The target was a Tox-REase-7 domain-containing protein from Cytophagales, and the sequence used may represent a single domain of it.

Target sequence: MEKEAFIPLVVKWAKSHGFKEIQANMEGYETPKSYERAADNTRFTPDVTGVNMFNRHYLEVCVKSDEMRANISKWKLLSELAGMKGAKLYLMAPRGHVRFAREAVDQYNIPAEVVKID

The binder was a nanobody (VHH) with this starting sequence: EVQLVESGGRLVRTGGSLRLSCAASGLTFGSLYRSWFRQAPGKEREVVADISYRNGFPWHADFVKGRFTISRDNAKNTVYLQMNSLKPEDTAVYYCARLSLLENYLTDHWGQGTQVTVSS

This is the structural model for those sequences.
């Protein structure tokens, strides 16, 4: 199952946990702000963002994939961006991916909260 | 304008130690990471270690874990790479880098590099 299939579950979780002004890479939502890296012209877009307690947080689908190097780089970056603003990165792990998410946080020293989603 | 100046690269014997320094000058607003990369002849540039500007959390690549340590001295706007138990495979030009954000644009700043050579 592609990570995009989990984005609606992340949005549902965010709504039920007090997040407002939700942006998401799915139909019916404003797309989150994209970031561009000049050095290699890569561009990435957060999966979901939402405001809680006046801060915009990042919520990323966290699944095992062949793109781990790119995913780790994205999550480290979003974690730093969130921290600068007093917000958090949430790594939203579907069933079967929670251990992977926790291991990634520990191995790469990523300040993030791992959340299981069903 | 941000300028990064590496220093400390030299010839050392296998098993030896070396400390690299990277001094930064210019504006530091928007900084996310300070990093060390290396590039050996005929190989792609690879990340060795990085350190969060905000909280000082270090990360080290597996191939150097336990041997190299990144650190920082914010008062001097300097990051260090302590390299122990050096191997010939560590021979490379070492670059420091700074990743910064301005609006939605991520910008890498690179030093000119410092040569580390590890002999048998």
């Amino acid at each position: 199952m592609e990570k995009e299939a989990f984005i609606p579950l992340v949005v549902k979780w965010a709504k039920s946990h007090g997040f407002k002004e939700i942006q998401a890479n799915m139909e019916g939502y404003e797309t989150p702000k994209s970031y561009e890296r000049a050095a290699d012209n890569t561009r990435f877009t957060p999966d979901v963002t939402g405001v809680n307690m006046f801060n915009r947080h990042y919520l990323e689908v966290c699944v095992k994939s062949d793109e781990m190097r790119a995913n780790i780089s994205k999550w480290k970056l979003l974690s730093e961006l969130a921290g600068m603003k007093g917000a958090k990165l949430y790594l939203m792990a579907p069933r079967g991916h929670v251990r992977f998410a926790r291991e990634a946080v520990d191995q790469y020293n990523i300040p993030a909260e791992v959340v299981k989603i069903d | 304008e941000v300028q990064l100046v590496e220093s400390g690269g030299r010839l050392v014997r296998t098993g030896g130690s070396l400390r690299l320094s990277c001094a930064a000058s210019g504006l530091t607003f928007g900084s996310l990471y300070r990093s060390w990369f290396r590039q050996a002849p005929g190989k792609e540039r690879e990340v060795v270690a990085d350190i969060s500007y905000r909280n000082g959390f270090p990360w080290h690549a597996d191939f150097v874990k336990g041997r190299f340590t990144i650190s920082r001295d914010n008062a001097k706007n300097t990051v260090y790479l302590q390299m122990n138990s050096l191997k010939p495979e560590d021979t490379a030009v070492y670059y420091c880098a700074r990743l910064s954000l301005l609006e939605n644009y991520l910008t890498d700043h690179w030093g000119q590099g410092t040569q580390v050579t590890v002999s048998s």

Residues are numbered sequentially along each chain, not by an antibody scheme. The site on the target combined a helical face (Lys76, Leu77, Glu80, Leu81, Gly83 and Met84), a helix and loop from Gln107 to Pro111, and a strand-and-loop region comprising Lys33 to Ala38 and Phe44. Of the nanobody's binding loops, CDR1 and CDR2 met the helical face, CDR2 also reached the stretch ending at Pro111, and CDR3 lay mainly along the strand. Nothing was measured at the bench: all structures and outcomes were computational predictions. Each mutant was built from, and compared with, the best design so far, called the incumbent.

The first mutant carried T107Y in CDR3, where Thr107 had no lasting contact with the target. Predicted binding was stronger, and the mutant became the incumbent. Tyr107 rested against target Ala38, suggesting that the larger ring reached a surface that threonine could not. The gain came even though binder Arg54 lost its salt bridge to target Glu80.

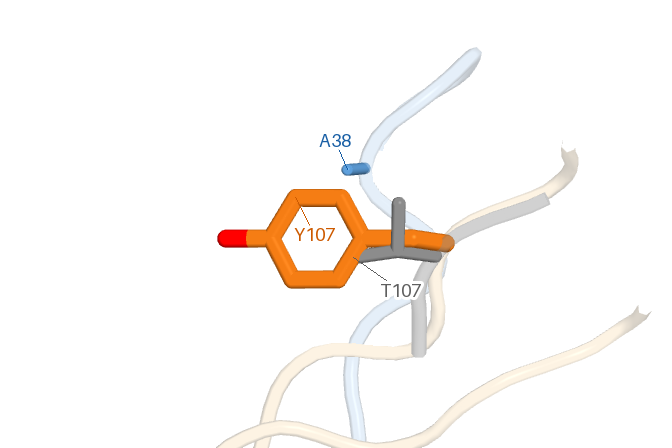
T107Y beside target Ala38, with the old side chain in gray, the new one in orange and the target in blue. Throughout, dashed lines are the polar contacts of just the one model drawn; the text goes by what most predictions agree on, which may be fewer bonds.

Next, S52R in CDR2 was paired with D108F in CDR3. Ser52 had hydrogen-bonded to target Glu80, and Asp108 had formed a salt bridge with target Arg37. Predicted affinity fell sharply, and the pair was discarded. The mutant could not be placed reliably on the target, so its contacts were unknown. Arginine may have crowded a space suited to serine, and phenylalanine could not supply a negative charge, but either change might have dominated.

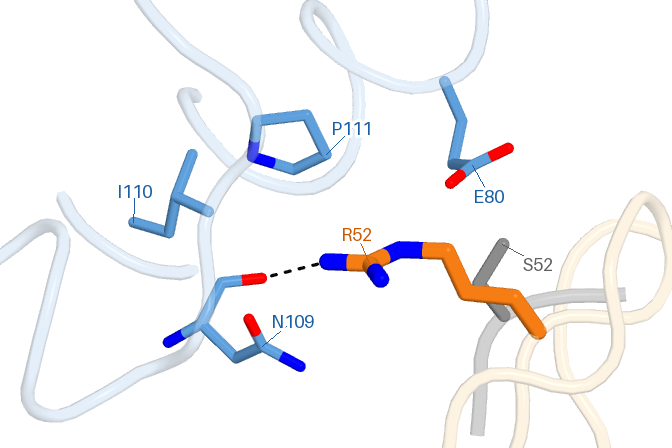
S52R with target Glu80, Asn109, Ile110 and Pro111.

Y107E replaced the CDR3 tyrosine that lay against target Ala38. Predicted binding was much weaker, so tyrosine stayed. Glu107 found no steady partner on the target. A carboxylate is costly to remove from water, and it was probably a poor match for the small nonpolar side chain of alanine.

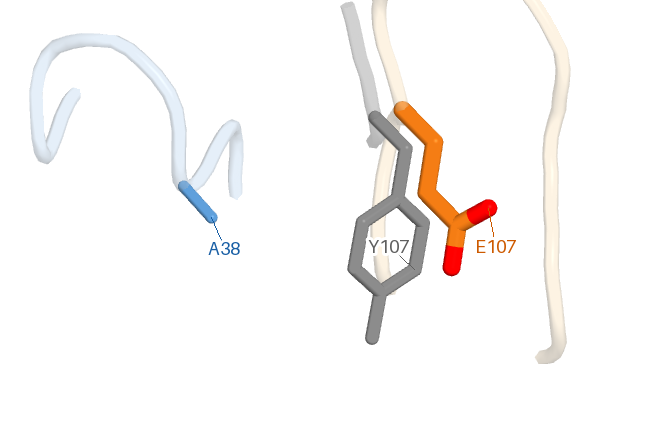
Y107E near target Ala38.

Y53H and R54L changed adjacent CDR2 residues. Tyr53 had only grazed target Glu80. Arg54 had hydrogen-bonded through its backbone to that glutamate, bonded to the backbone of target Gly83, and lain against target Gly83 and Met84. Predicted affinity was essentially unchanged, and the incumbent was kept. His53 gained a backbone hydrogen bond to Glu80, while Leu54 preserved the arginine's contacts except the bond to Gly83. A gain and a loss may have offset each other.

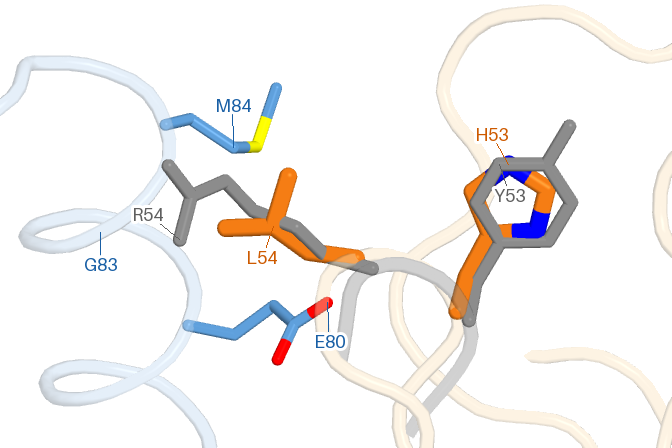
Y53H and R54L with target Glu80, Gly83 and Met84.

Another mutant combined F57Y in CDR2 with Y107E in CDR3. Phe57 had rested on target Asn109 and Pro111, and Tyr107 on target Ala38. The combination gave weaker predicted binding and was dropped. Tyr57 kept the phenylalanine's partners, whereas Glu107 again made no lasting contact. Since Y107E had been harmful alone, it was the likelier cause.

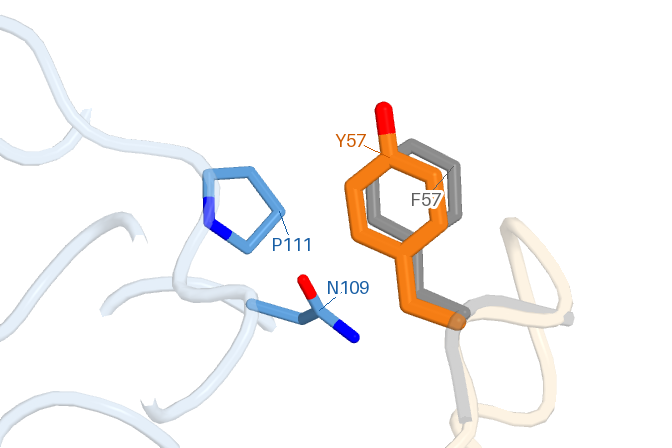
F57Y beside target Asn109 and Pro111.

Y53S and R54H returned to the CDR2 pair, where Tyr53 brushed target Glu80 and Arg54 engaged target Glu80, Gly83 and Met84. Predicted affinity rose, and both mutations were carried forward. Ser53 made a backbone hydrogen bond to Glu80, and His54 retained the arginine's contacts, including the hydrogen bond to the Gly83 backbone. Histidine has a side-chain donor that leucine lacks, which may explain the contrast with Y53H and R54L. Position 53 also differed, however, so neither mutation could take the credit alone.

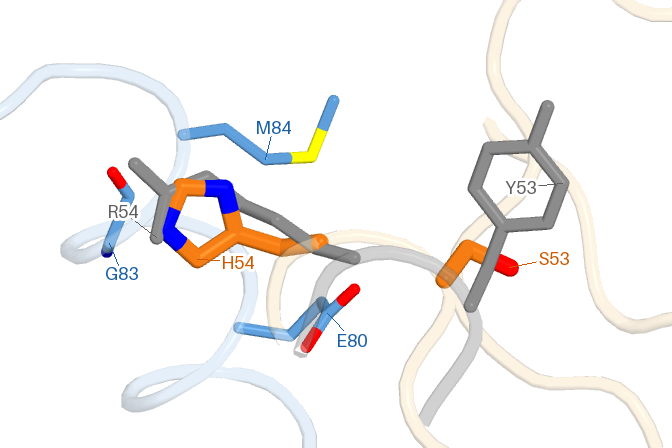
Y53S and R54H with target Glu80, Gly83 and Met84.

S52G in CDR2 was then tested with Y105T in CDR3. Ser52 had hydrogen-bonded to target Glu80, and Tyr105 had leaned on target Glu36. With predicted binding about the same, the incumbent stood. Gly52 scarcely reached Glu80, and Thr105 lay against target Ala38. Elsewhere, binder Asn55 gained hydrogen bonds to target Ser79 and Glu80, while binder His54 lost its bond to target Gly83. The loop appeared to have traded some polar contacts for others.

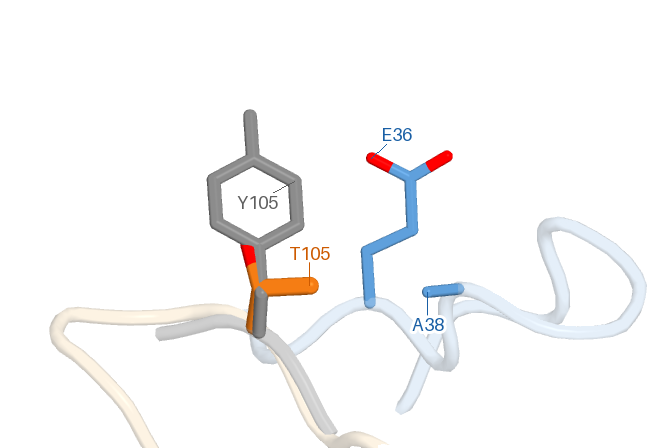
Y105T with target Glu36 and Ala38.

The next mutant joined W59T in CDR2 to L99E in CDR3. Trp59 had hydrogen-bonded to the backbone of target Gln107 and packed against target Tyr108, while Leu99 had only skimmed target Arg37. Predicted affinity fell steeply, and neither mutation was kept. Glu99 formed a salt bridge with Arg37, but Thr59 made only glancing contact with target Lys76, Tyr108 and Asn109. Losing the large indole ring plausibly outweighed the new charge pair, although Glu99 may have had a cost of its own.

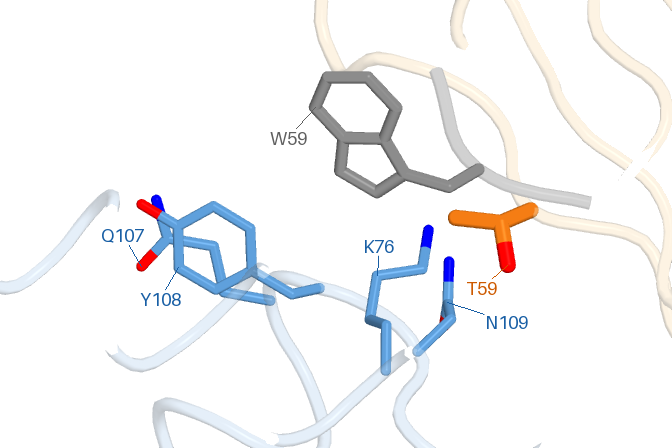
W59T with target Lys76, Gln107, Tyr108 and Asn109.

F57Y was then made alone, altering the CDR2 ring that lay on target Asn109 and Pro111. Predicted binding hardly moved, and phenylalanine was retained. Tyr57 still covered Pro111, though no longer Asn109. Aromatic rings often sit well against proline, and the added hydroxyl seemed to contribute little.

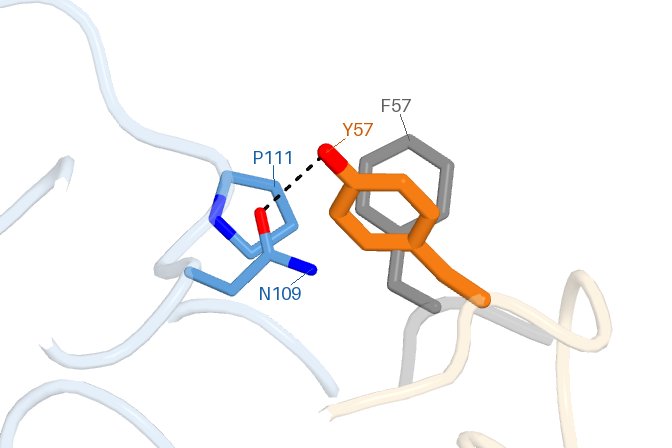
F57Y with target Asn109 and Pro111.

N55T altered a CDR2 asparagine that made only marginal contact with target Pro111. The mutant had far weaker predicted binding and was set aside. Thr55 touched Pro111 just as lightly, so the contacts did not explain the loss. Asparagine readily adopts turn conformations that are difficult for the beta-branched threonine, making loop shape a possible cause.

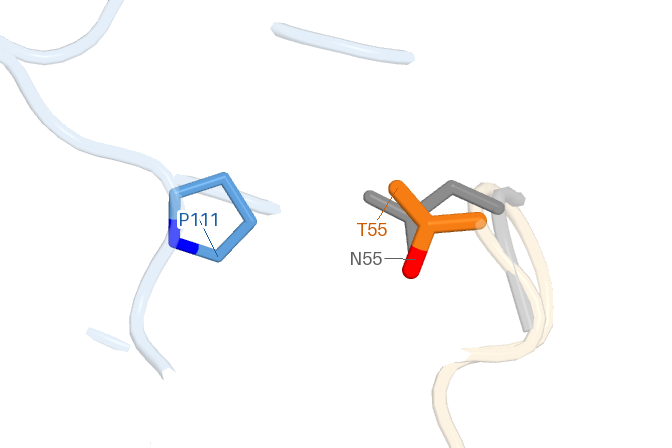
N55T near target Pro111.

D50T in CDR2 came together with L106P in CDR3. Asp50 had formed a salt bridge with target Lys76. Leu106 had made backbone-to-backbone hydrogen bonds with target Glu36 and Ala38 and nestled against target Phe44 and Leu77. A large fall in predicted affinity left the incumbent in place. No dependable bound arrangement emerged, so any explanation rested on chemistry. Threonine lacks the charge for a salt bridge, and proline lacks the amide hydrogen used in strand pairing; either loss could have been responsible.

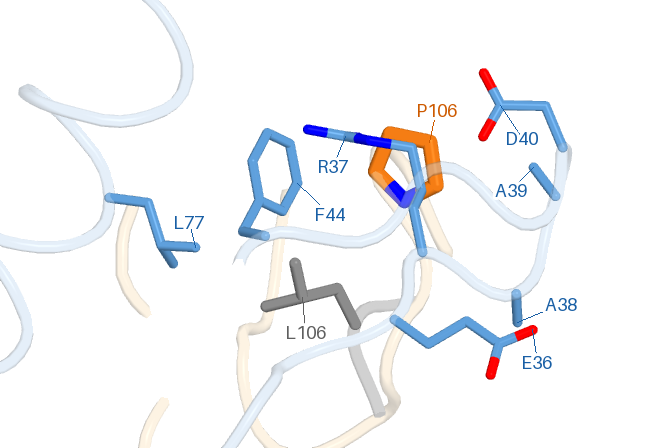
L106P, laid onto the earlier design's pose, with target Glu36 to Asp40, Phe44 and Leu77.

In CDR1, F29G and G30D replaced Phe29 and Gly30, neither of which touched the target consistently. Predicted binding was stronger, making this mutant the incumbent. Gly29 remained out of steady contact, but Asp30 lay against target Met84. Aspartate is not an obvious partner for methionine, so moving the flexible glycine may have helped by letting the loop settle closer. The separate contributions were not tested.

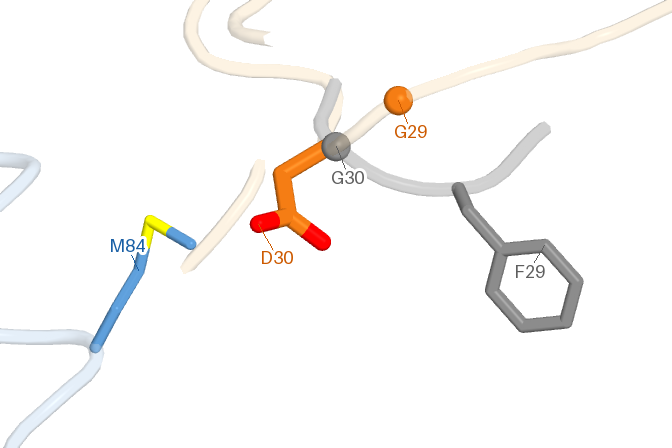
F29G and G30D with target Met84.

N55T was repeated on this new background, in which binder Asn55 still only grazed target Pro111. Predicted affinity fell, and asparagine stayed. Thr55 brushed target Glu80 and Pro111, which offered no clear explanation. A penalty on both backgrounds was consistent with a role for asparagine in shaping CDR2.

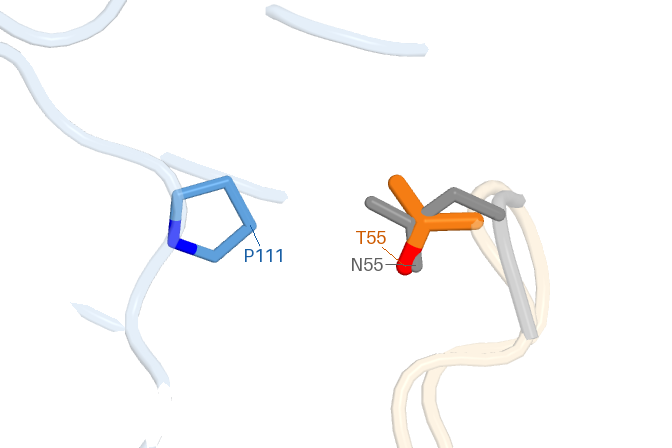
N55T beside target Pro111.

P58T changed a CDR2 proline whose backbone hydrogen-bonded to target Asn109. The result was weaker predicted binding, and the mutation was rejected. Thr58 made the same bond, so the cause was not evident from the contacts. Proline restricts backbone rotation and may have held this segment in a shape suited to the target.

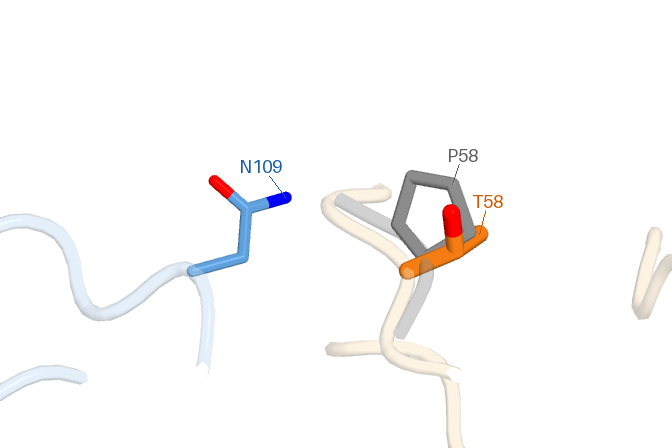
P58T beside target Asn109.

Y33F in CDR1 was combined with F57Y in CDR2. Tyr33 had packed against target Lys76 and Glu80 and hydrogen-bonded to the Lys76 backbone, while Phe57 had rested on target Pro111. Predicted affinity held roughly level, and the incumbent remained. Phe33 lost the hydrogen bond but kept the packing, Tyr57 stayed on Pro111, and binder Leu106 gained contact with target Arg37. Given that F57Y alone had been neutral earlier, the ring at position 33 probably mattered more than its hydroxyl.

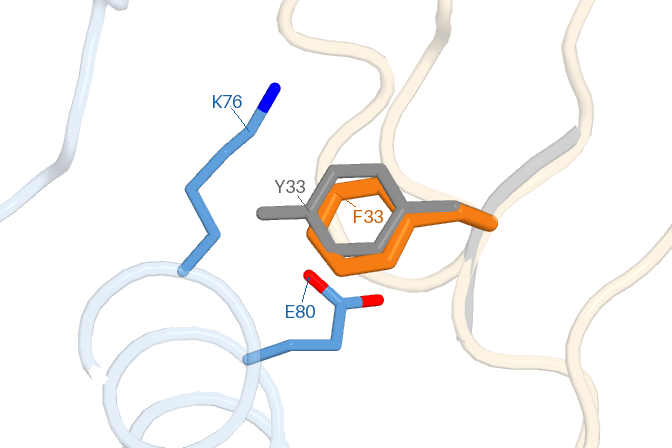
Y33F with target Lys76 and Glu80.

D30N in CDR1 was paired with S52K in CDR2. Asp30 had lain against target Met84, and Ser52 had hydrogen-bonded to target Glu80. Predicted binding became much weaker, and the mutant was discarded. Asn30 kept the Met84 contact, but Lys52 lay against target Pro111 instead of pairing with Glu80. Binder Phe57 lost its packing with Pro111 and binder Tyr33 its packing with Glu80, while binder His54 exchanged its hydrogen bond to target Gly83 for a new one to Glu80. Together with the S52R mutant, this suggested too little room for a long side chain at position 52, although neither substitution was tested alone.

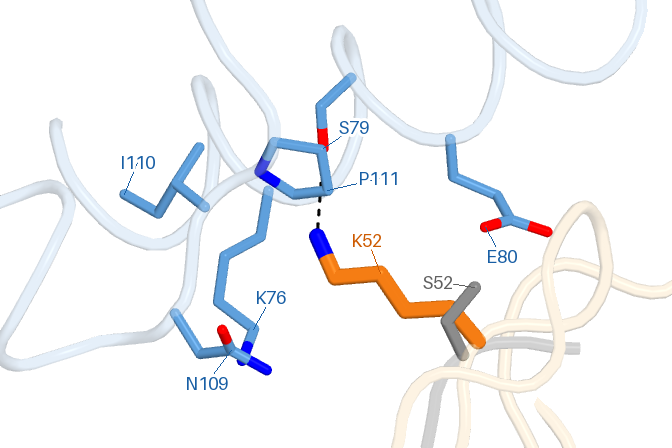
S52K with target Lys76, Ser79, Glu80 and Asn109 to Pro111.

N55T and F57Y were made together in CDR2, where Asn55 skimmed target Pro111 and Phe57 packed against it. Predicted affinity fell, so the pair was not adopted. Thr55 remained in slight contact with Pro111, and Tyr57 lay on target Asn109 and Pro111. These contacts did not account for the loss, but the earlier single mutants pointed to N55T.

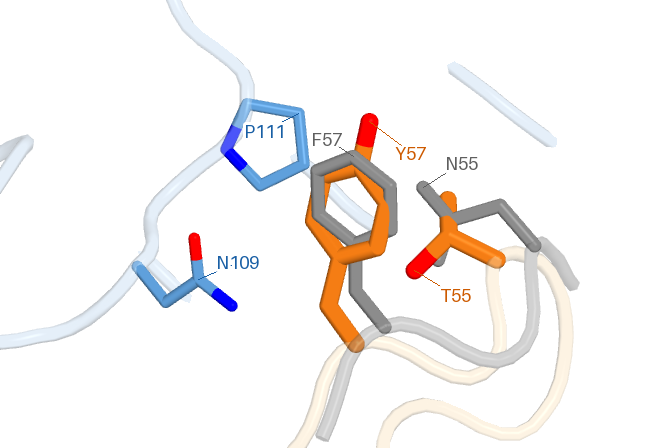
N55T and F57Y with target Asn109 and Pro111.

The best design overall carried F29G, G30D, Y53S, R54H and T107Y. Its predicted binding was far stronger than that of the starting nanobody, and its interface was modelled with confidence.

Final sequence: EVQLVESGGRLVRTGGSLRLSCAASGLTGDSLYRSWFRQAPGKEREVVADISSHNGFPWHADFVKGRFTISRDNAKNTVYLQMNSLKPEDTAVYYCARLSLLENYLYDHWGQGTQVTVSS

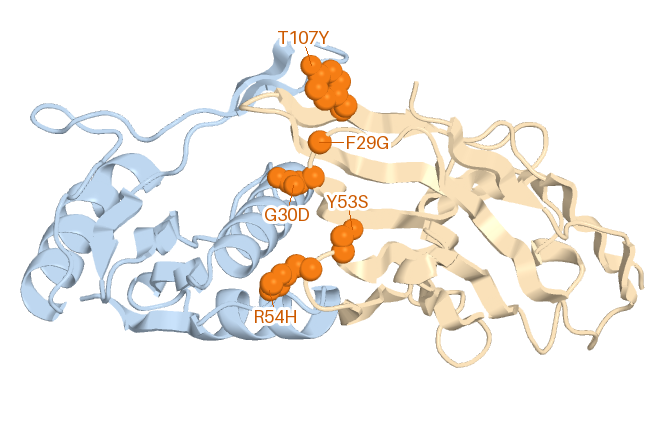
The final complex, with the target in pale blue, the binder in pale orange and the side chains that differ from the start as orange spheres.

Against the target's helical face, the predictions favored a binder with an aromatic ring at position 33, a small residue at 52, and the Ser53 and His54 pair, which hydrogen-bonded to target Glu80 and Gly83. They also favored binder Gly29 and Asp30 together, near target Met84. Binder Leu32, never varied, supplied nonpolar packing there, and binder Asp50 matched the charge of target Lys76. Along the target's Gln107 to Pro111 stretch, the preferred CDR2 had phenylalanine or tyrosine at 57, tryptophan at 59, and Asn55 and Pro58, which may have preserved loop shape.

Along the target strand, the predictions favored a CDR3 with Tyr107 against target Ala38, Asp108 opposite target Arg37, and backbone pairing through Asn104 and the hydrophobic Leu106. They disfavored glutamate at binder position 107 and threonine at 55 or 58. On the less certain evidence of double mutants, they also argued against long basic residues at 52, proline at 106, and giving up Trp59 or the acidic side chains at 50 and 108.